Mutations in a minibinder against a DUF1330 domain-containing protein

The target was a DUF1330 domain-containing protein from Pelistega ratti.

Target sequence: MAAYIVMHIEVSNPAQYEQYKVLSSLAMKAHDAKILVRGGEEIVLEGESLKRTVIMEFPSVKAAQSFYHSSQYRRARNVREGAAKVDMCIIQGI

Starting binder sequence: NEEEEKKPLEIILEILKEMFDVLSEILQKLKEAKEEAEEEGGEESEEVRPLERMIKFIRMMLLIVGEMIMVIDDILDEMEEEEEQQQ

Computed backbone of the complex, before any changes:
Amino acid sequence: MAAYIVMHIEVSNPAQYEQYKVLSSLAMKAHDAKILVRGGEEIVLEGESLKRTVIMEFPSVKAAQSFYHSSQYRRARNVREGAAKVDMCIIQGI
Amino acid sequence: NEEEEKKPLEIILEILKEMFDVLSEILQKLKEAKEEAEEEGGEESEEVRPLERMIKFIRMMLLIVGEMIMVIDDILDEMEEEEEQQQ
């Protein structure tokens, strides 16, 4: 059963956030993350904008957890600190 | 000794991190210059296309330097794991 990381990001420091985008791309490649959405155009149907959205697919919750806690992604998370407000979770798929 | 073996790699890593920061600053300045050009002459101005090409190039450089950083991080992590196993 696939699992998904879903992120909603409100960027406050664009320059610092660009560093995160580069490092997170390398972490995603290192863990074979399947990127489904990465800041795509949003069409709001109800409610308010969810801002920047990223959705990644993993083969399992454990694989998603391994990515999140990996040294590669930890480096990206450290660079992101203070540059964005992030809501991020792992969701079990069907 | 193990500290002498790690020191050159740690120095290179520090240099690469500094390069990453400088390239990131250049990227930001190029993006600001592009926005200014778009405000003055529109998205189709002759100044915008060269700036877009430079931005693309700097992003490629950031990816390369980032990859080099990851490689050295992996080597240093492996060296620490070997030290822990021998102790």

None of these binders was made or assayed; all structures and effects on binding are predictions.

1. The first variant changed S to Q at position 24 and L to Y at position 63, and it scored below the starting design. In the binder's first helix, S24 had hydrogen-bonded to target Q19; in the second, L63 had rested against target V22. The variant could not be docked reliably. Both new side chains were larger and may have crowded the interface, but their effects were not separated. The starting design remained the parent sequence, the best so far and the base for the next variant.

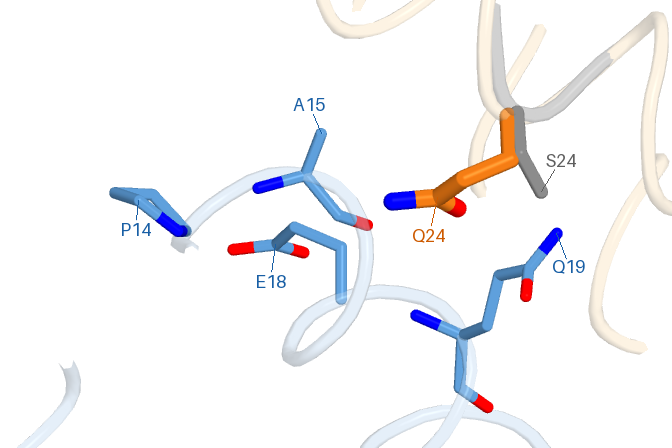
S to Q at position 24, laid onto the parent's pose near target A15, E18 and Q19, with the old side chain gray, the new one orange and target residues blue. Dashes in these pictures mark polar contacts in a single prediction; the description keeps to bonds found in a majority of the models.

2. Mutating F to K at position 20 was predicted to be deleterious. The binder's F20 had lain across target Q19, V22 and L23, and with lysine there was no dependable model of the complex. A charged group was probably a poor match for this largely nonpolar patch.

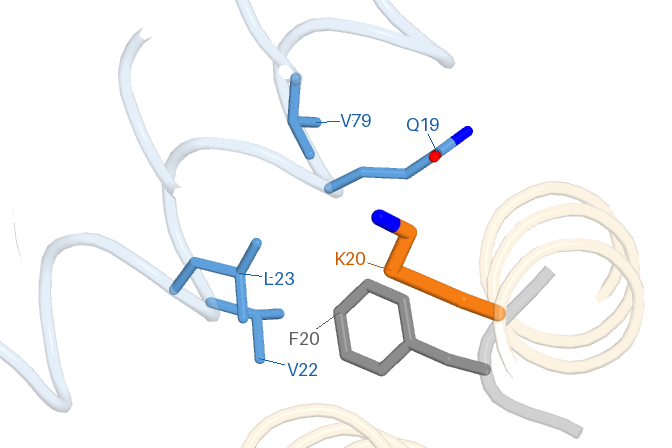
F to K at position 20, with target Q19, V22 and L23.

3. With D to E at position 74, in the second helix, predicted binding was essentially unchanged. D74 had only grazed target Q72, and the mutation preserved its charge. The variant's placement was uncertain, however, so this was weak evidence of tolerance, and the mutation was not kept.

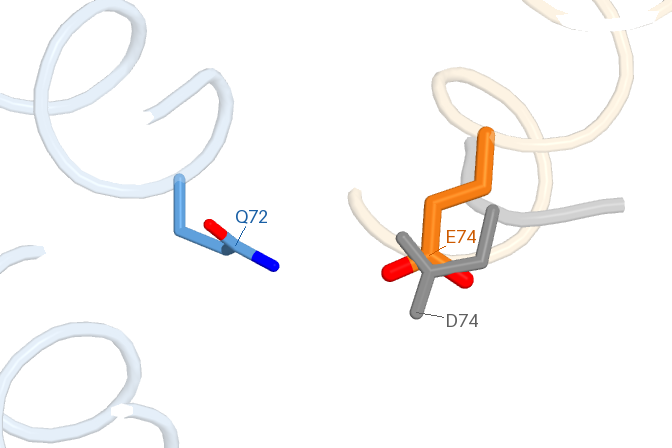
D to E at position 74, beside target Q72.

4. Computed binding went up with D to Y at position 73. The binder's D73 had formed a salt bridge with target R75, whereas Y73 lay against that arginine. An aromatic ring can cover an arginine's flat charged group and aliphatic stem, which may have been worth more than an exposed ion pair. Binder M70 also shifted from target L26 toward R75, L62 lost contact with target V22, and S24 gained a hydrogen bond to the backbone of target A15. This variant became the parent sequence.

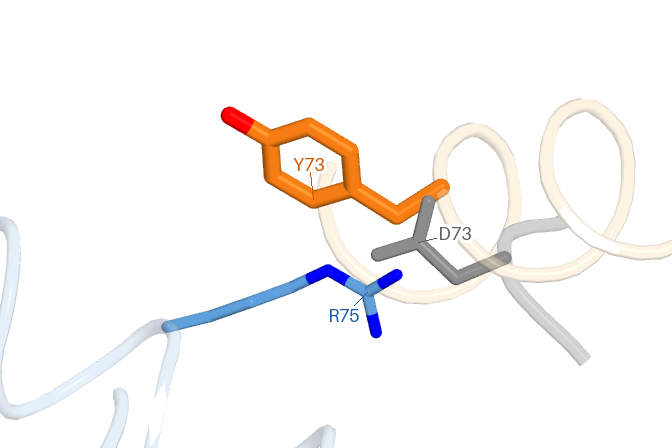
D to Y at position 73, beside target R75.

5. Three mutations came together: E to K at position 25, Q to V at position 28 and M to F at position 70. The variant came out ahead in the prediction. Position 25 only brushed target A15 with either residue. V28 met target P14 and A15 as glutamine had, but with a nonpolar side chain to match theirs. M70 had touched target L23, Q72 and R75, while F70 touched L23, L26 and Q72. Binder L62 and L63 also settled against target V22, and L63 against L26, although D74 lost a salt bridge with R75. Better nonpolar packing was a plausible explanation, but no single mutation could be credited. All three entered the parent sequence.

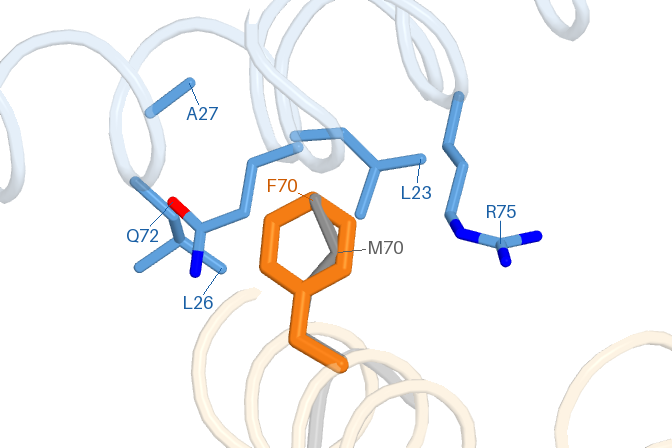
M to F at position 70, with target L23, L26, Q72 and R75.

6. K to V at position 25 was predicted to be neutral. Both side chains merely skimmed target A15, suggesting that charge mattered little at this edge of the interface. The parent sequence kept K25.

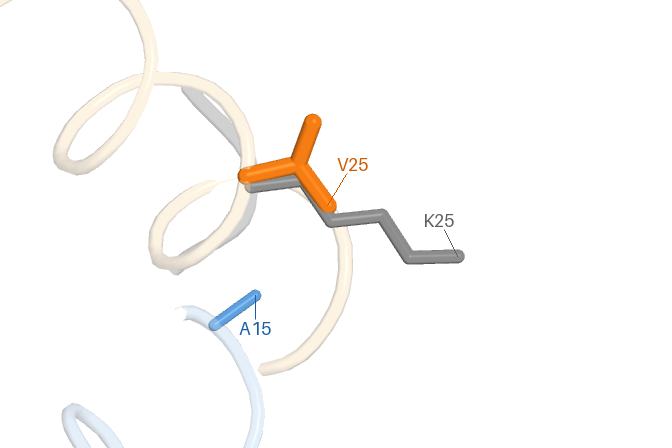
K to V at position 25, near target A15.

7. The next variant combined F to Y at position 20, S to Q at position 24 and L to Y at position 63, and it scored far below the parent sequence. No reliable arrangement emerged to replace the contacts of F20 with target Q19, V22 and L23, S24 with Q19, and L63 with V22 and L26. The last two mutations had already been unfavorable as a pair, so the loss could not be assigned to the added hydroxyl at position 20.

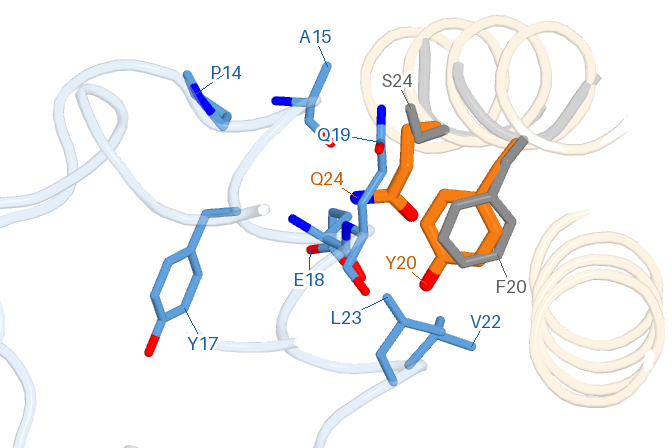
F to Y at position 20 and S to Q at position 24, laid onto the parent's pose near target E18, Q19, V22 and L23.

8. For F to A at position 20 together with F to D at position 70, predicted binding was greatly reduced. The two rings had covered target Q19, V22, L23, L26 and Q72 between them, and without them the binder had no well-defined position. Alanine probably left a gap, while aspartate would have brought a charge up to the target's leucines. Either could have contributed.

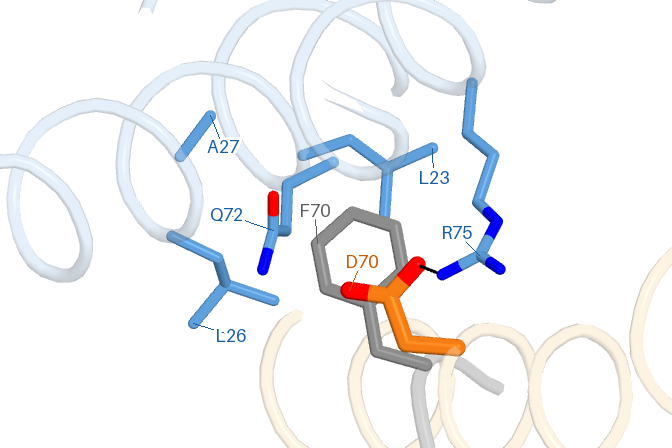
F to D at position 70, with target L23, L26, Q72 and R75.

9. Changing F to L at position 20 and D to S at position 21 was predicted to be beneficial. Binder L20 kept the ring's contacts with target Q19, V22 and L23, showing that the modelled patch did not require an aromatic residue. D21 had hydrogen-bonded to target Q19, which S21 scarcely reached. Binder S24 also lost its hydrogen bond to Q19, and L63 its contact with V22. These losses did not explain the gain; leucine may have fitted better, but it was not tried alone. Both mutations were carried into the parent sequence.

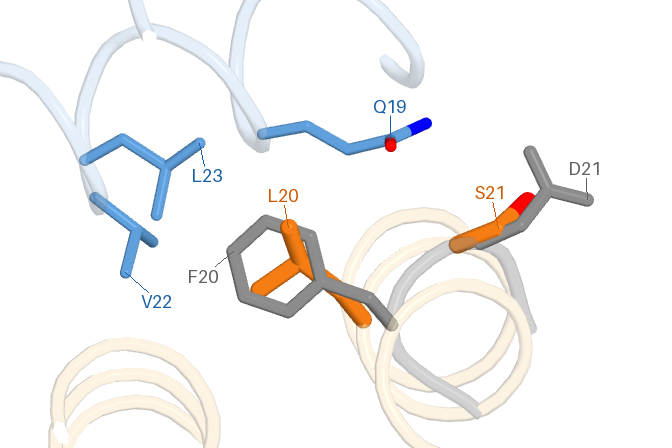
F to L at position 20 and D to S at position 21, with target Q19, V22 and L23.

10. A variant with E to G at position 14, S to A at position 24 and E to I at position 83 scored about level with the parent sequence. Positions 14 and 83 made no lasting contact with the target. Alanine, like serine, sat lightly beside target A15, E18 and Q19, so the hydroxyl at position 24 appeared dispensable in this background. None was kept.

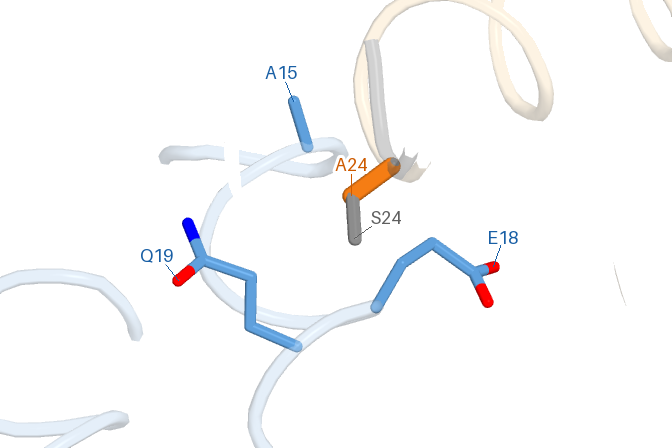
S to A at position 24, near target A15, E18 and Q19.

11. Computed binding hardly moved with K to F at position 17 and V to T at position 22. Binder K17 had made no consistent contact, and F17 just reached target L23 and V79, apparently too lightly to matter. The binder's position 22 stayed off the interface. The parent sequence was retained.

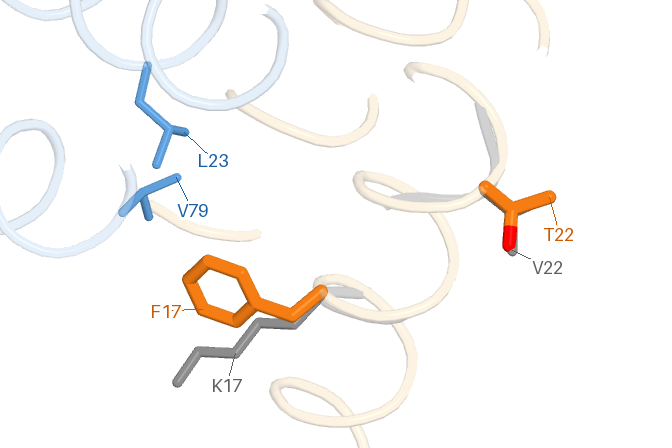
K to F at position 17 and V to T at position 22, with target L23 and V79.

12. K to F at position 17 was next paired with K to R at position 34, and the variant was predicted to be neutral. F17 again made only glancing contact with target L23 and V79, and neither residue at position 34 engaged the target. Neither mutation was adopted.

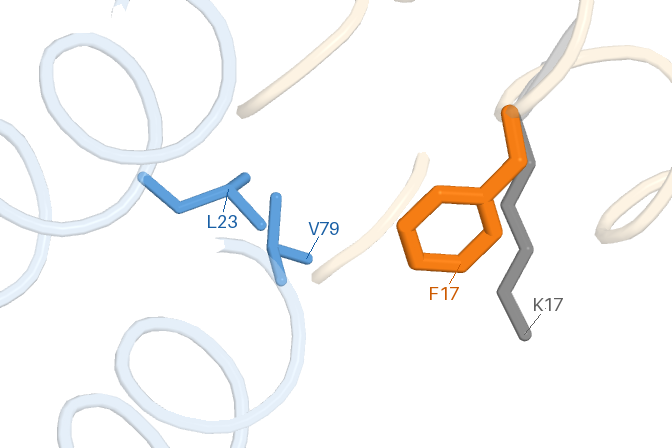
K to F at position 17, near target L23 and V79.

13. With L to I at position 20, L to Q at position 62 and G to L at position 66, the variant came out far behind in the prediction. In the parent sequence, binder L20, L62 and G66 all faced target V22, with G66 also lying close to L23 and L26. The variant yielded no trustworthy complex. Altered branching at position 20, polarity at 62 and bulk at 66 could each have disturbed the fit around that valine.

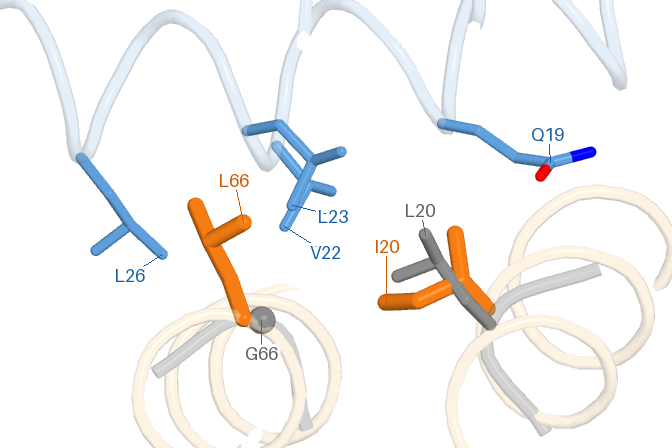
L to I at position 20 and G to L at position 66, laid onto the parent's pose near target V22, L23 and L26.

14. Computed binding went down sharply for S to T at position 21 with G to I at position 66. T21 remained marginal to target Q19, as serine had been. I66 pressed against target V22 and L23, but binder L20 lost both of those contacts and F70 lost target L26. New contacts from binder S24 to target A15 and Q19, and from L63 to V22, did not compensate. Isoleucine had probably displaced its neighbors, suggesting that glycine's lack of a side chain let the helices approach closely, although the mutation was not isolated.

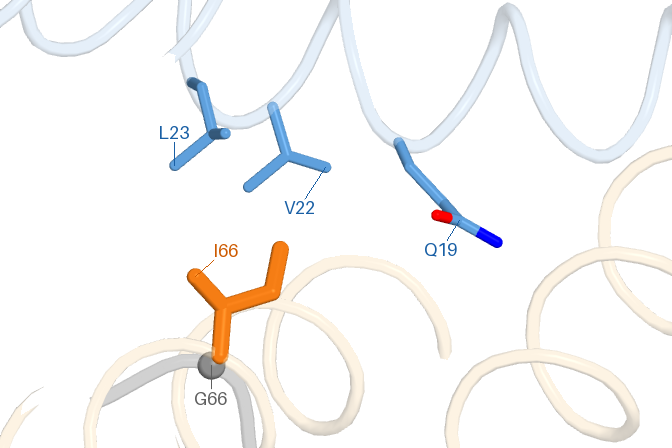
G to I at position 66, with the parent laid onto the variant's pose near target Q19, V22 and L23.

15. E to Q at position 5 left predicted binding about the same. This residue near the binder's N-terminus did not engage the target with or without its charge, and the mutation was dropped.

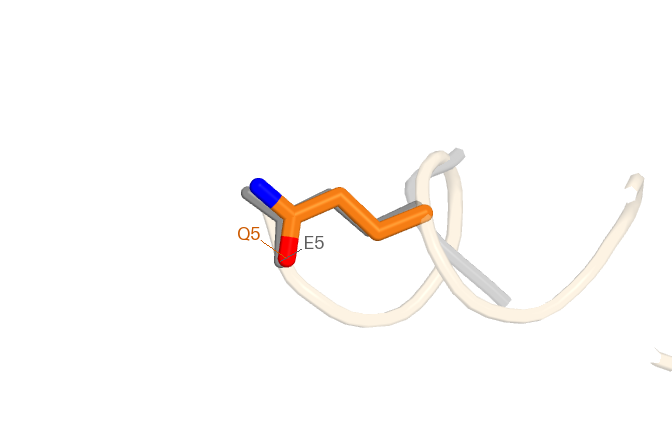
E to Q at position 5, with no target residue close enough to draw.

16. The charge reversal E to K at position 36 scored much like the parent sequence. Neither side chain at this first-helix position held a contact with the target, and E36 stayed.

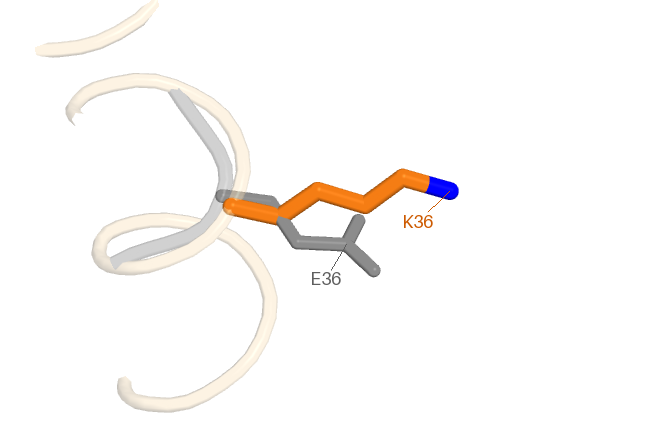
E to K at position 36, with no target residue close enough to draw.

17. L to Q at position 20 was predicted to be strongly deleterious. Binder Q20 still met target Q19 but gave up V22 and L23, which leucine had covered. As a single mutation to a residue of similar size, this agreed with the earlier lysine variant in pointing to a need for nonpolar surface here.

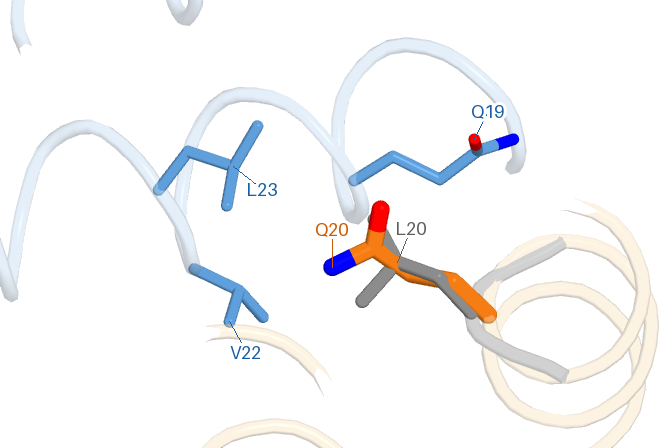
L to Q at position 20, with target Q19, V22 and L23.

18. For M to I at position 19 and P to R at position 50, computed binding held roughly steady. Neither binder position had a stable contact with the target before or after, so even though M19 adjoined L20, its replacement seemed to matter little. The parent sequence stood.

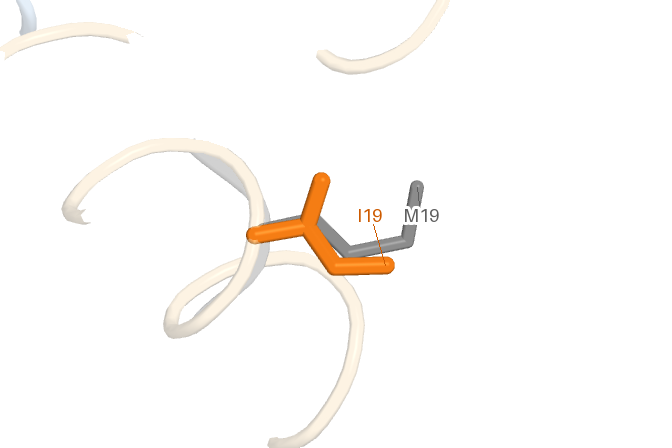
M to I at position 19, with no target residue close enough to draw.

19. A variant with S to P at position 21, L to V at position 27 and F to M at position 70 scored far below the parent sequence. Binder P21 made fuller contact with target Q19 than serine had, but proline can distort a helix, and neighboring L20 lost target V22. The shorter V27 largely withdrew from target E18. M70 retained target L23, L26 and Q72 but missed R75, which F70 also reached in this parent. The loss could have come from any or all of these changes.

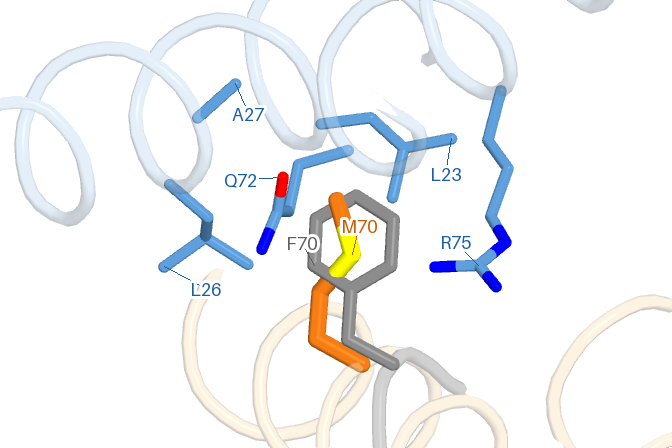
F to M at position 70, with target L23, L26, Q72 and R75.

The best design overall was variant 9, which carried L20, S21, K25, V28, F70 and Y73. It scored far above the starting design, and its interface was modelled with confidence.

Final binder sequence: NEEEEKKPLEIILEILKEMLSVLSKILVKLKEAKEEAEEEGGEESEEVRPLERMIKFIRMMLLIVGEMIFVIYDILDEMEEEEEQQQ

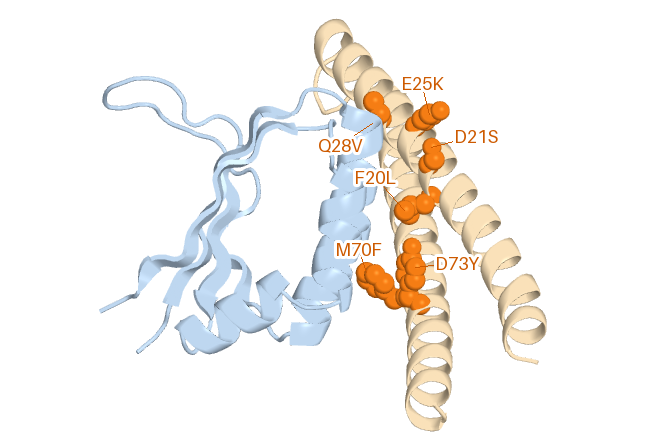
The final complex, with the target pale blue, the binder pale orange and side chains that differ from the start as orange spheres.

The predictions favored nonpolar coverage of the target's helical patch at V22, L23 and L26. Binder position 20 was best served by a hydrophobic residue, with leucine in the best design and lysine and glutamine each unfavorable alone. L62, L63 and F70 extended that coverage, E67 also lay against target L26, and glycine at position 66 appeared to leave room for close packing. At one end of the interface, the predictions favored tyrosine over aspartate at position 73 against target R75, which also contacted binder F70 and formed a salt bridge with D77. At the other end, binder V28 covered target P14 and A15, while L27 lay against target E18 and K31 paired with its charge.

The predictions argued against polar or charged residues at position 20. With less certainty, because the mutations came in groups, they also disfavored bulk at 66, aspartate at 70, proline at 21, and glutamine at 24 combined with tyrosine at 63. Hydrogen bonds to target Q19 appeared dispensable, and mutations at the fringe of the interface or away from it made little computed difference.